# A minibinder for an archaeal RNA 2',3'-cyclic phosphodiesterase

Target sequence: MRVFIAMDIKSNAIKDNIIKKQKDILANINAKPIKAEQLHFTLMFLGEISDAMLESIKEKLNEIKFKPINVKYKGVGAFPNTRSARIIWIGVDEESSKELKKIAKMIEDKLASLGFTTDKEFTPHITILRVKNKVNCNNIISDEEFGEEILDEIKVKKSELRPSGPVYSDLFTIHAS

Starting binder: QELDFDEFQELFDAFMKKNRSKLSNAQWEFGEQYLLELLEKADKDGSGTVSFDEFLEFAREVLEN

The two are predicted to dock like this:
């Protein structure tokens, strides 16, 4: 099964602000919006794994202890770059970024013995639009704020990639303490 | 030459696994987006297939971005 580790956006008010932003961008750019219920931070991609490996991952992740984090959603950016964007995302402020990087590092450290690694230059972000053909999006880059909330759950998710889009299901949840 | 949906996803998963240490999260997201676009194309044109040349272009785009 294809698996990734994530933190979901919880606030409906923040999701509504993101949906408004998606609509503004879609007025001028041919892209696919991420559904509100699928908005998340990806902390680590695990790829295709066996059921036995999933059980080993759950055991390691149960050792993680983390406190609830305050996340302030801020900024609009693009990957790989703004001149030739494929993914448009919203970011977080500097303090929220530090906290998300700490959580991602804890996960990487726990799963390193199982052969999983993370990108050293982890940029916490929420993908909001997938652009079909590379596009210049320099004019949408901003420091706009989308709200603030406390996040307290790390989720292990199954991903099924279908012609109609991705389908996610939750396999396991780690709660903050 | 022509890969059905399952064959293409197996190649995708093998490629991503083989290159895991070389791929950032951004490249991983780009790869999944590209796969979804190819699956959508194959579904909409009624073929239910993706060519091996399209897989090679996918692989090149993921590694170069």
């Amino acid at each position: 099964m294809r698996v990734f580790i994530a933190m979901d956006i919880k606030s409906n008010a923040i999701k509504d602000n993101i949906i408004k932003k998606q609509k503004d961008i879609l007025a001028n750019i041919n892209a696919k919006p991420i559904k509100a219920e699928q908005l998340h931070f990806t902390l680590m991609f695990l790829g295709e794994i066996s059921d036995a490996m999933l059980e080993s991952i759950k055991e390691k992740l149960n050792e993680i202890k983390f406190k609830p984090i305050n996340v302030k959603y801020k900024g609009v950016g693009a990957f790989p770059n703004t001149r030739s964007a494929r993914i448009i995302w919203i970011g977080v402020d500097e303090e929220s970024s530090k906290e998300l990087k700490k959580i991602a590092k804890m996960i990487e450290d726990k799963l390193a013995s199982l052969g999983f690694t993370t990108d050293k230059e982890f940029t916490p972000h929420i993908t909001i639009l997938r652009v079909k053909n590379k596009v210049n999006c320099n004019n949408i880059i901003s420091d706009e704020e989308f709200g603030e909330e406390i996040l307290d759950e790390i989720k292990v998710k199954k991903s099924e990639l279908r012609p109609s889009g991705p389908v996610y299901s939750d396999l396991f949840t780690i709660h903050a303490s | 030459q022509e890969l059905d949906f399952d064959e293409f996803q197996e190649l995708f998963d093998a490629f991503m696994k083989k290159n895991r240490s070389k791929l950032s999260n951004a490249q991983w997201e780009f790869g999944e987006q590209y796969l979804l676009e190819l699956l959508e194309k194959a579904d909409k044109d009624g073929s239910g297939t993706v060519s091996f040349d399209e897989f090679l272009e996918f692989a090149r785009e993921v590694l170069e971005n």

All structures and effects on binding described here are computed predictions, not measurements.

## Helix 1 and the target's Arg2

What does Q9N do to the starting binder, our baseline?

Result: Predicted binding is much weaker. In helix 1, the binder's Gln9 hydrogen-bonds to the target's Arg2 and to the backbone of Leu161. Asparagine keeps the amide but is one carbon shorter, so it may fall short of these partners. The variant has no reliable placement on the target.

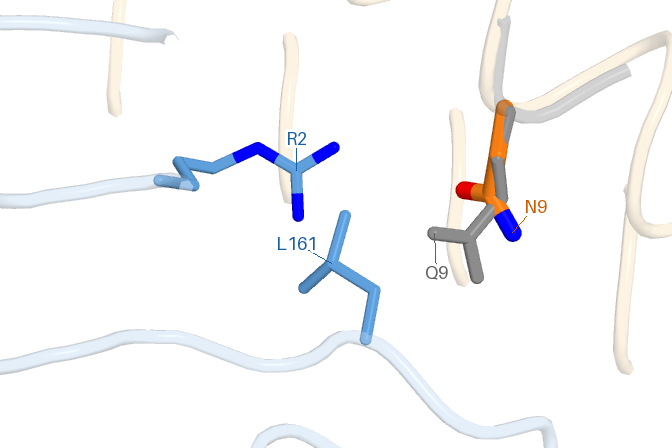
Q9N with target Arg2 and Leu161; in close-ups the old side chain is gray, the new one orange and target residues blue. Each close-up shows one of several predicted models, with close polar atoms joined by dashes; the description keeps to bonds found in a majority of the models.

How does D13K fare in the same helix?

Result: The swap is predicted to be strongly deleterious. The binder's Asp13 forms a salt bridge with target Arg2 while resting against the like-charged Glu48. Lysine might suit Glu48, but it would replace attraction to Arg2 with repulsion, which probably matters more. No dependable complex emerges.

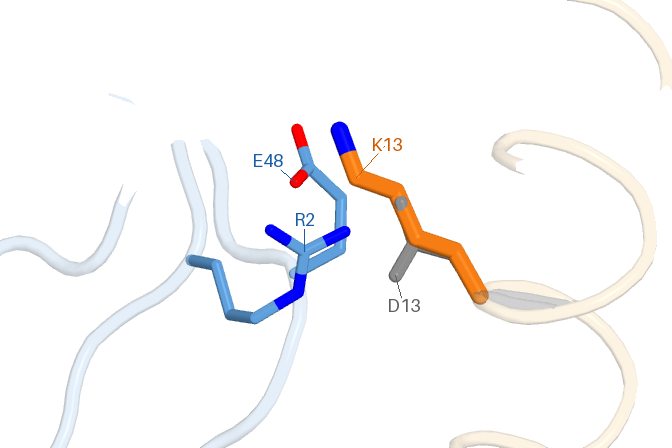
D13K overlaid on the baseline pose, with target Arg2 and Glu48.

## The Phe45 and Arg2 patches

What happens with E29H, in helix 2?

Result: This variant is far inferior by the score. The binder's Glu29 lies against target Phe45 and hydrogen-bonds to His125 and Thr127. Histidine can also form hydrogen bonds, but its rigid, mostly neutral ring is probably a poor substitute for a carboxylate. Its position on the target is uncertain.

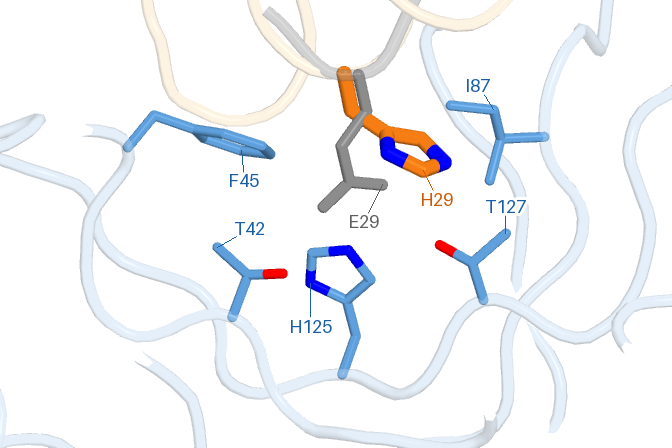
E29H overlaid on the baseline pose, with target Phe45, His125 and Thr127.

What about E29F?

Result: Predicted binding is sharply reduced, and the docking is unreliable. Phenylalanine could in principle pack against target Phe45, but it offers no side-chain hydrogen bonds to His125 or Thr127 and may crowd the site.

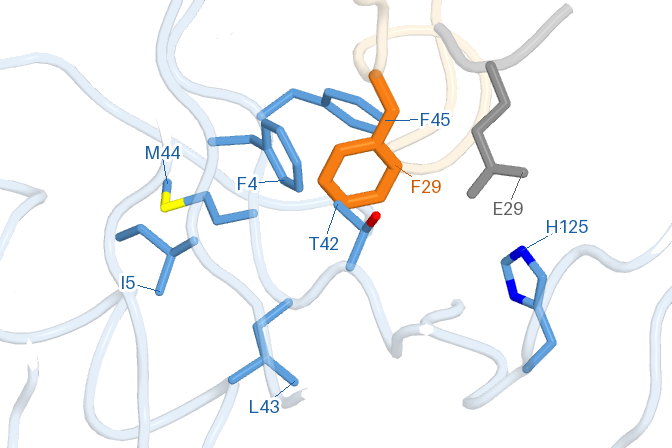
E29F overlaid on the baseline pose, with target Thr42, Phe45 and His125.

Back in helix 1, what is the effect of D13Q?

Result: The variant is predicted to bind more weakly, though the drop is smaller than with lysine. Glutamine removes the charge conflict with target Glu48 but also gives up the salt bridge to Arg2. Although the new contacts cannot be trusted, the outcome suggests that the bridge is worth the conflict.

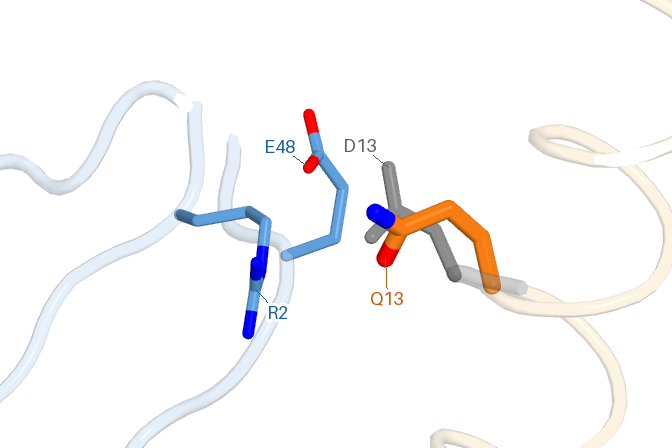
D13Q with target Arg2 and Glu48.

How does E29N compare with the baseline?

Result: Predicted binding is far weaker, with no well-defined binding mode. Asparagine remains polar, but it is both shorter than glutamate and uncharged. Either difference could undermine the hydrogen bonds to target His125 and Thr127.

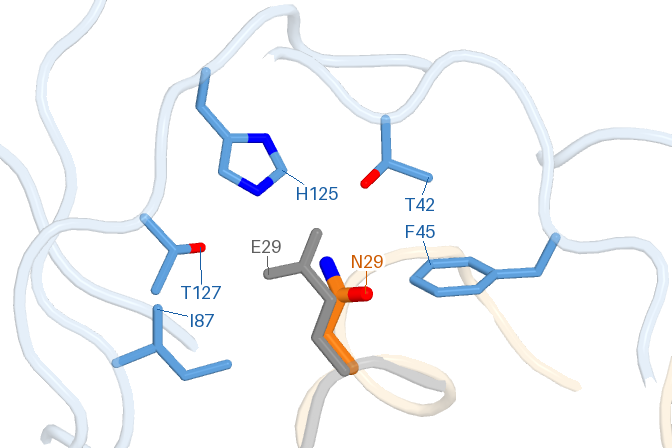
E29N overlaid on the baseline pose, with target Phe45, His125 and Thr127.

What does D13I do?

Result: It is far inferior by the score and yields no trustworthy complex. Isoleucine places a branched hydrocarbon between the target's charged Arg2 and Glu48, unable to pair with either. Every replacement so far removes the negative charge at binder position 13, the likeliest common cause of the losses.

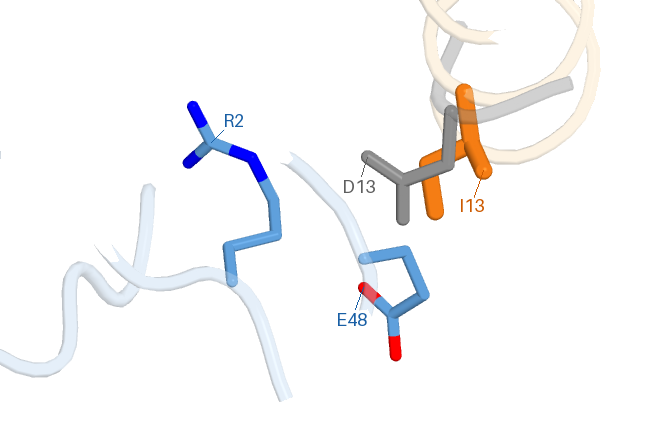
D13I with target Arg2 and Glu48.

And E29I?

Result: Predicted binding is reduced, though less severely than with histidine, phenylalanine or asparagine. Isoleucine might retain some packing on target Phe45 while losing the hydrogen bonds to His125 and Thr127. The placement is too uncertain to explain the milder loss.

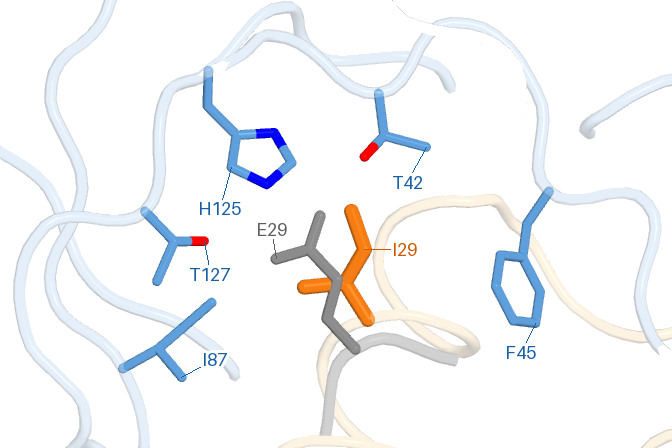
E29I with target Phe45, Ile87, His125 and Thr127.

## Side chains facing the target's backbone and loops

How does R20E, in helix 1, affect the design?

Result: The swap is predicted to be highly deleterious. The binder's Arg20 donates hydrogen bonds to the backbone of target Phe45 and Leu46, and lies against Leu46 and Phe116. Glutamate is shorter and cannot donate to backbone carbonyls, which probably explains why no convincing complex forms.

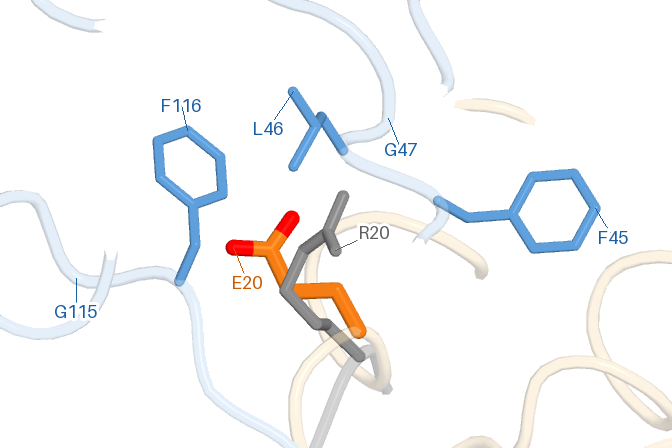
R20E with target Phe45, Leu46 and Phe116.

What follows from Q9E?

Result: Predicted binding is essentially unchanged, and the baseline keeps Gln9. Glutamate gains a salt bridge with target Arg2 but loses the hydrogen bond to the Leu161 backbone. Elsewhere, binder Phe5 leaves target Pro163, and binder Arg20 loses its bond to the Phe45 backbone. Gains and losses seem to cancel. Set beside Q9N, this suggests that reach matters more than charge here.

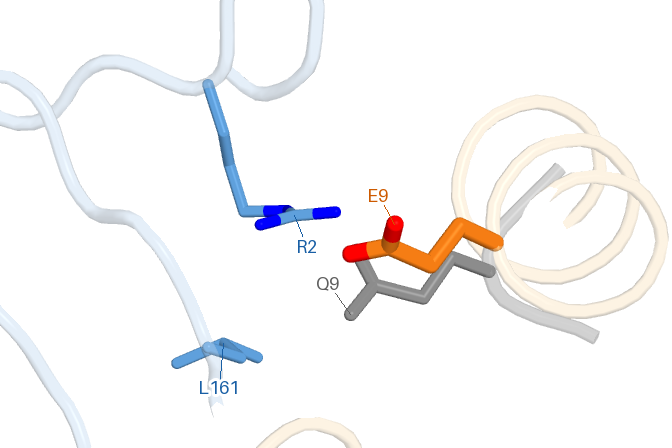
Q9E with target Arg2 and Leu161.

In helix 2, what does Q33R do?

Result: The variant is predicted to bind much more weakly, and its docking is unresolved. The binder's Gln33 rests on target Arg130 and hydrogen-bonds to the backbone of Val131. Arginine brings extra length and a positive charge beside Arg130, so crowding and repulsion are both plausible causes.

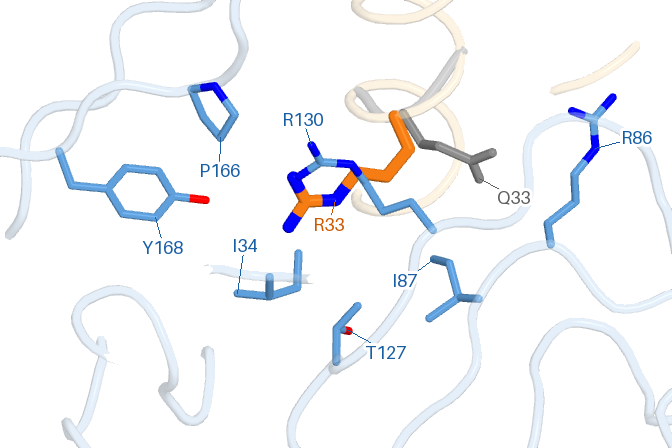
Q33R overlaid on the baseline pose, with target Arg86, Ile87 and Arg130.

Further along that helix, how does D43F fare?

Result: Predicted binding is weaker. The binder's Asp43 touches Pro163 in a target loop. Aromatic rings often stack well on proline, yet this variant finds no reliable placement, and the contacts do not explain the loss.

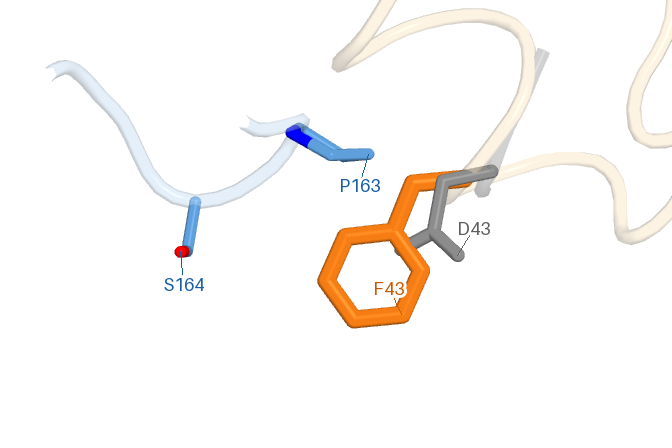
D43F overlaid on the baseline pose, with target Pro163 and Ser164.

## Helix 2 against the target's strands

What is the effect of E29D?

Result: Predicted binding is stronger, and this variant becomes the baseline. Asp29 keeps the contact with target Phe45 and the hydrogen bonds to His125 and Thr127, and now also packs on Ile87 and His125. Elsewhere, binder Gln9 and Asp13 settle against target Arg2, and binder Arg20 gains a salt bridge with target Asp119.

The shorter acid may let the helix sit more snugly. Asparagine, of similar size, fared much worse, which points to the carboxylate as essential to the gain.

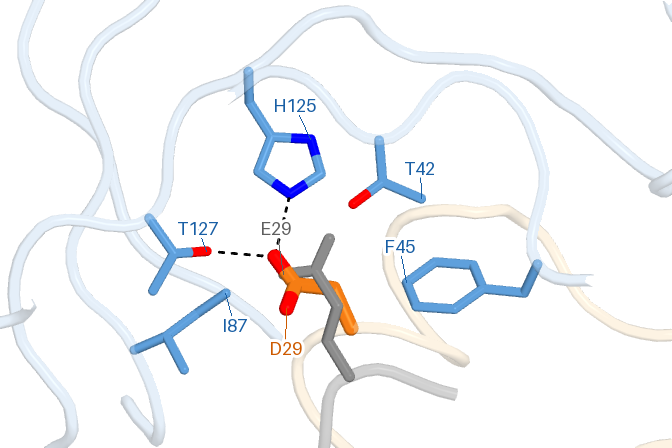
E29D with target Phe45, Ile87, His125 and Thr127.

With Asp29 in place, what does A26N do?

Result: It is far inferior by the score. The binder's Ala26 sets its small methyl group against the ring of target Phe79. A larger, polar amide probably fits this nonpolar contact poorly, though the modelled complex is too doubtful to confirm that.

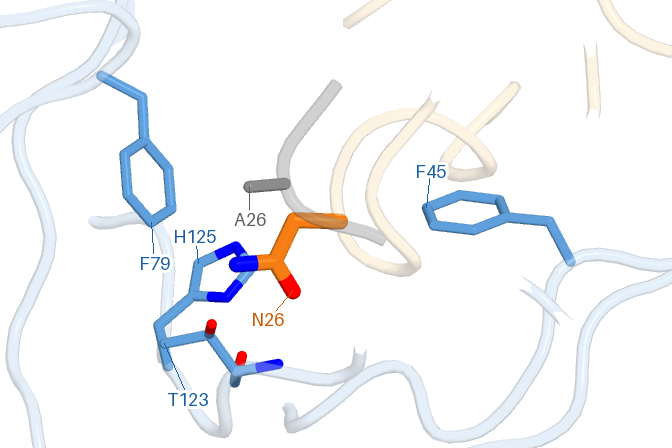
A26N overlaid on the baseline pose, with target Phe45, Phe79 and His125.

How does D29Y compare?

Result: Predicted binding is greatly reduced, with no dependable docking. Tyrosine has a hydroxyl, but at the far end of a large ring, where it is unlikely to reproduce Asp29's bonds to target His125 and Thr127. As with phenylalanine, added bulk and lost charge are the likely problems.

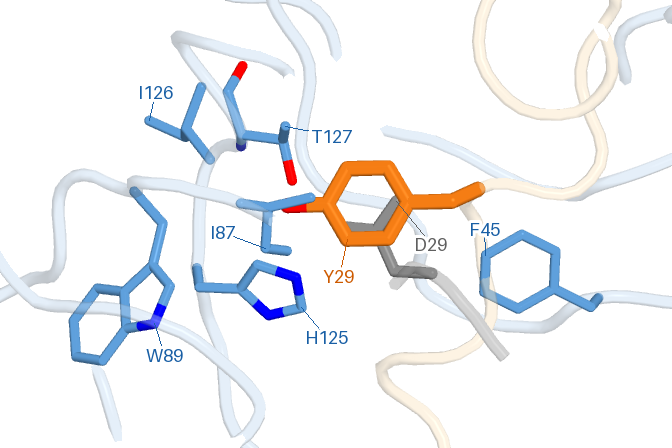
D29Y overlaid on the baseline pose, with target Phe45, Ile87, His125 and Thr127.

What happens with E37D?

Result: The swap is predicted to be beneficial and joins Asp29 in the baseline. Before the swap, binder Glu37 packs against target Arg130 and Lys132 and forms salt bridges with both. Asp37 retains only the bridge to Arg130.

Meanwhile, binder Arg20 regains its hydrogen bond to the target's Leu46 backbone and its packing on Leu46 and Phe116. Binder Gln9 and Asp13 stop packing on Arg2, and binder Lys17 loses a bond to the Glu48 backbone. The benefit may therefore come from a shift across the whole interface.

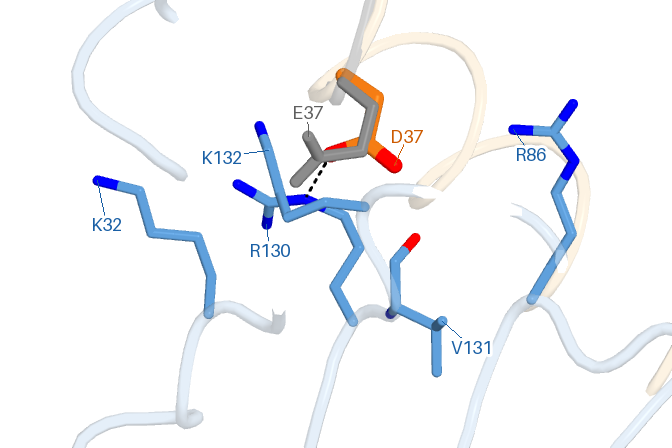
E37D with target Arg86, Arg130 and Lys132.

## Helix 1 beside Arg2 and Leu161

What does F12Y do?

Result: Predicted binding is improved, and Tyr12 is carried forward. The binder's Phe12 only grazes target Arg2, and tyrosine, with its added hydroxyl, lightly brushes both Arg2 and Leu161. Elsewhere, binder Trp28 gains packing on target Gly47, Asp29 on Ile87, and Leu39 on Leu161. The slight direct contact hardly explains the gain, which may reflect better seating of helix 2.

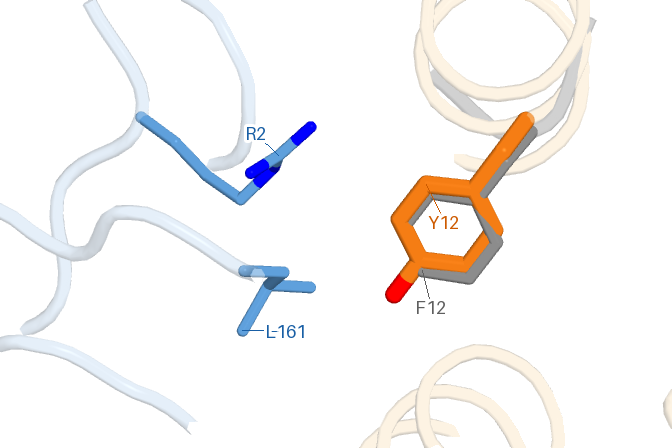
F12Y with target Arg2 and Leu161.

## What this target wants from a binder

The best design combines E29D, E37D and F12Y. It is predicted to bind much more tightly than the starting binder, with a confidently modelled interface.

Final binder: QELDFDEFQELYDAFMKKNRSKLSNAQWDFGEQYLLDLLEKADKDGSGTVSFDEFLEFAREVLEN

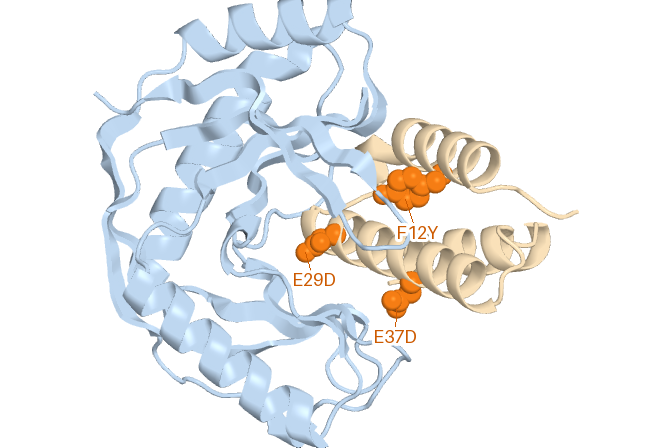
The final complex, with the target pale blue, the binder pale orange and side chains that differ from the start as orange spheres.

In helix 1, the predictions favor glutamine or glutamate at position 9 and aspartate at 13, both facing target Arg2. They prefer tyrosine to phenylalanine at 12, and support keeping Arg20 to hydrogen-bond to the backbone of target Phe45 and Leu46.

In helix 2, they favor a short acid at 29 for target His125 and Thr127, and another at 37 for Arg130. Small Ala26 suits target Phe79, and neutral Gln33 suits the spot beside Arg130. Binder Trp28 on target Phe45, and Leu35, Leu36 and Leu39 around target Leu161, supply nonpolar packing in the model, although none of these is varied here.

The predictions disfavor removing the negative charge at binder position 13 or 29, shortening Gln9, and reversing the charge at 20. They also argue against asparagine at 26, arginine at 33 and phenylalanine at 43. The modelled gains all come from conservative swaps that keep a side chain's character while adjusting its reach.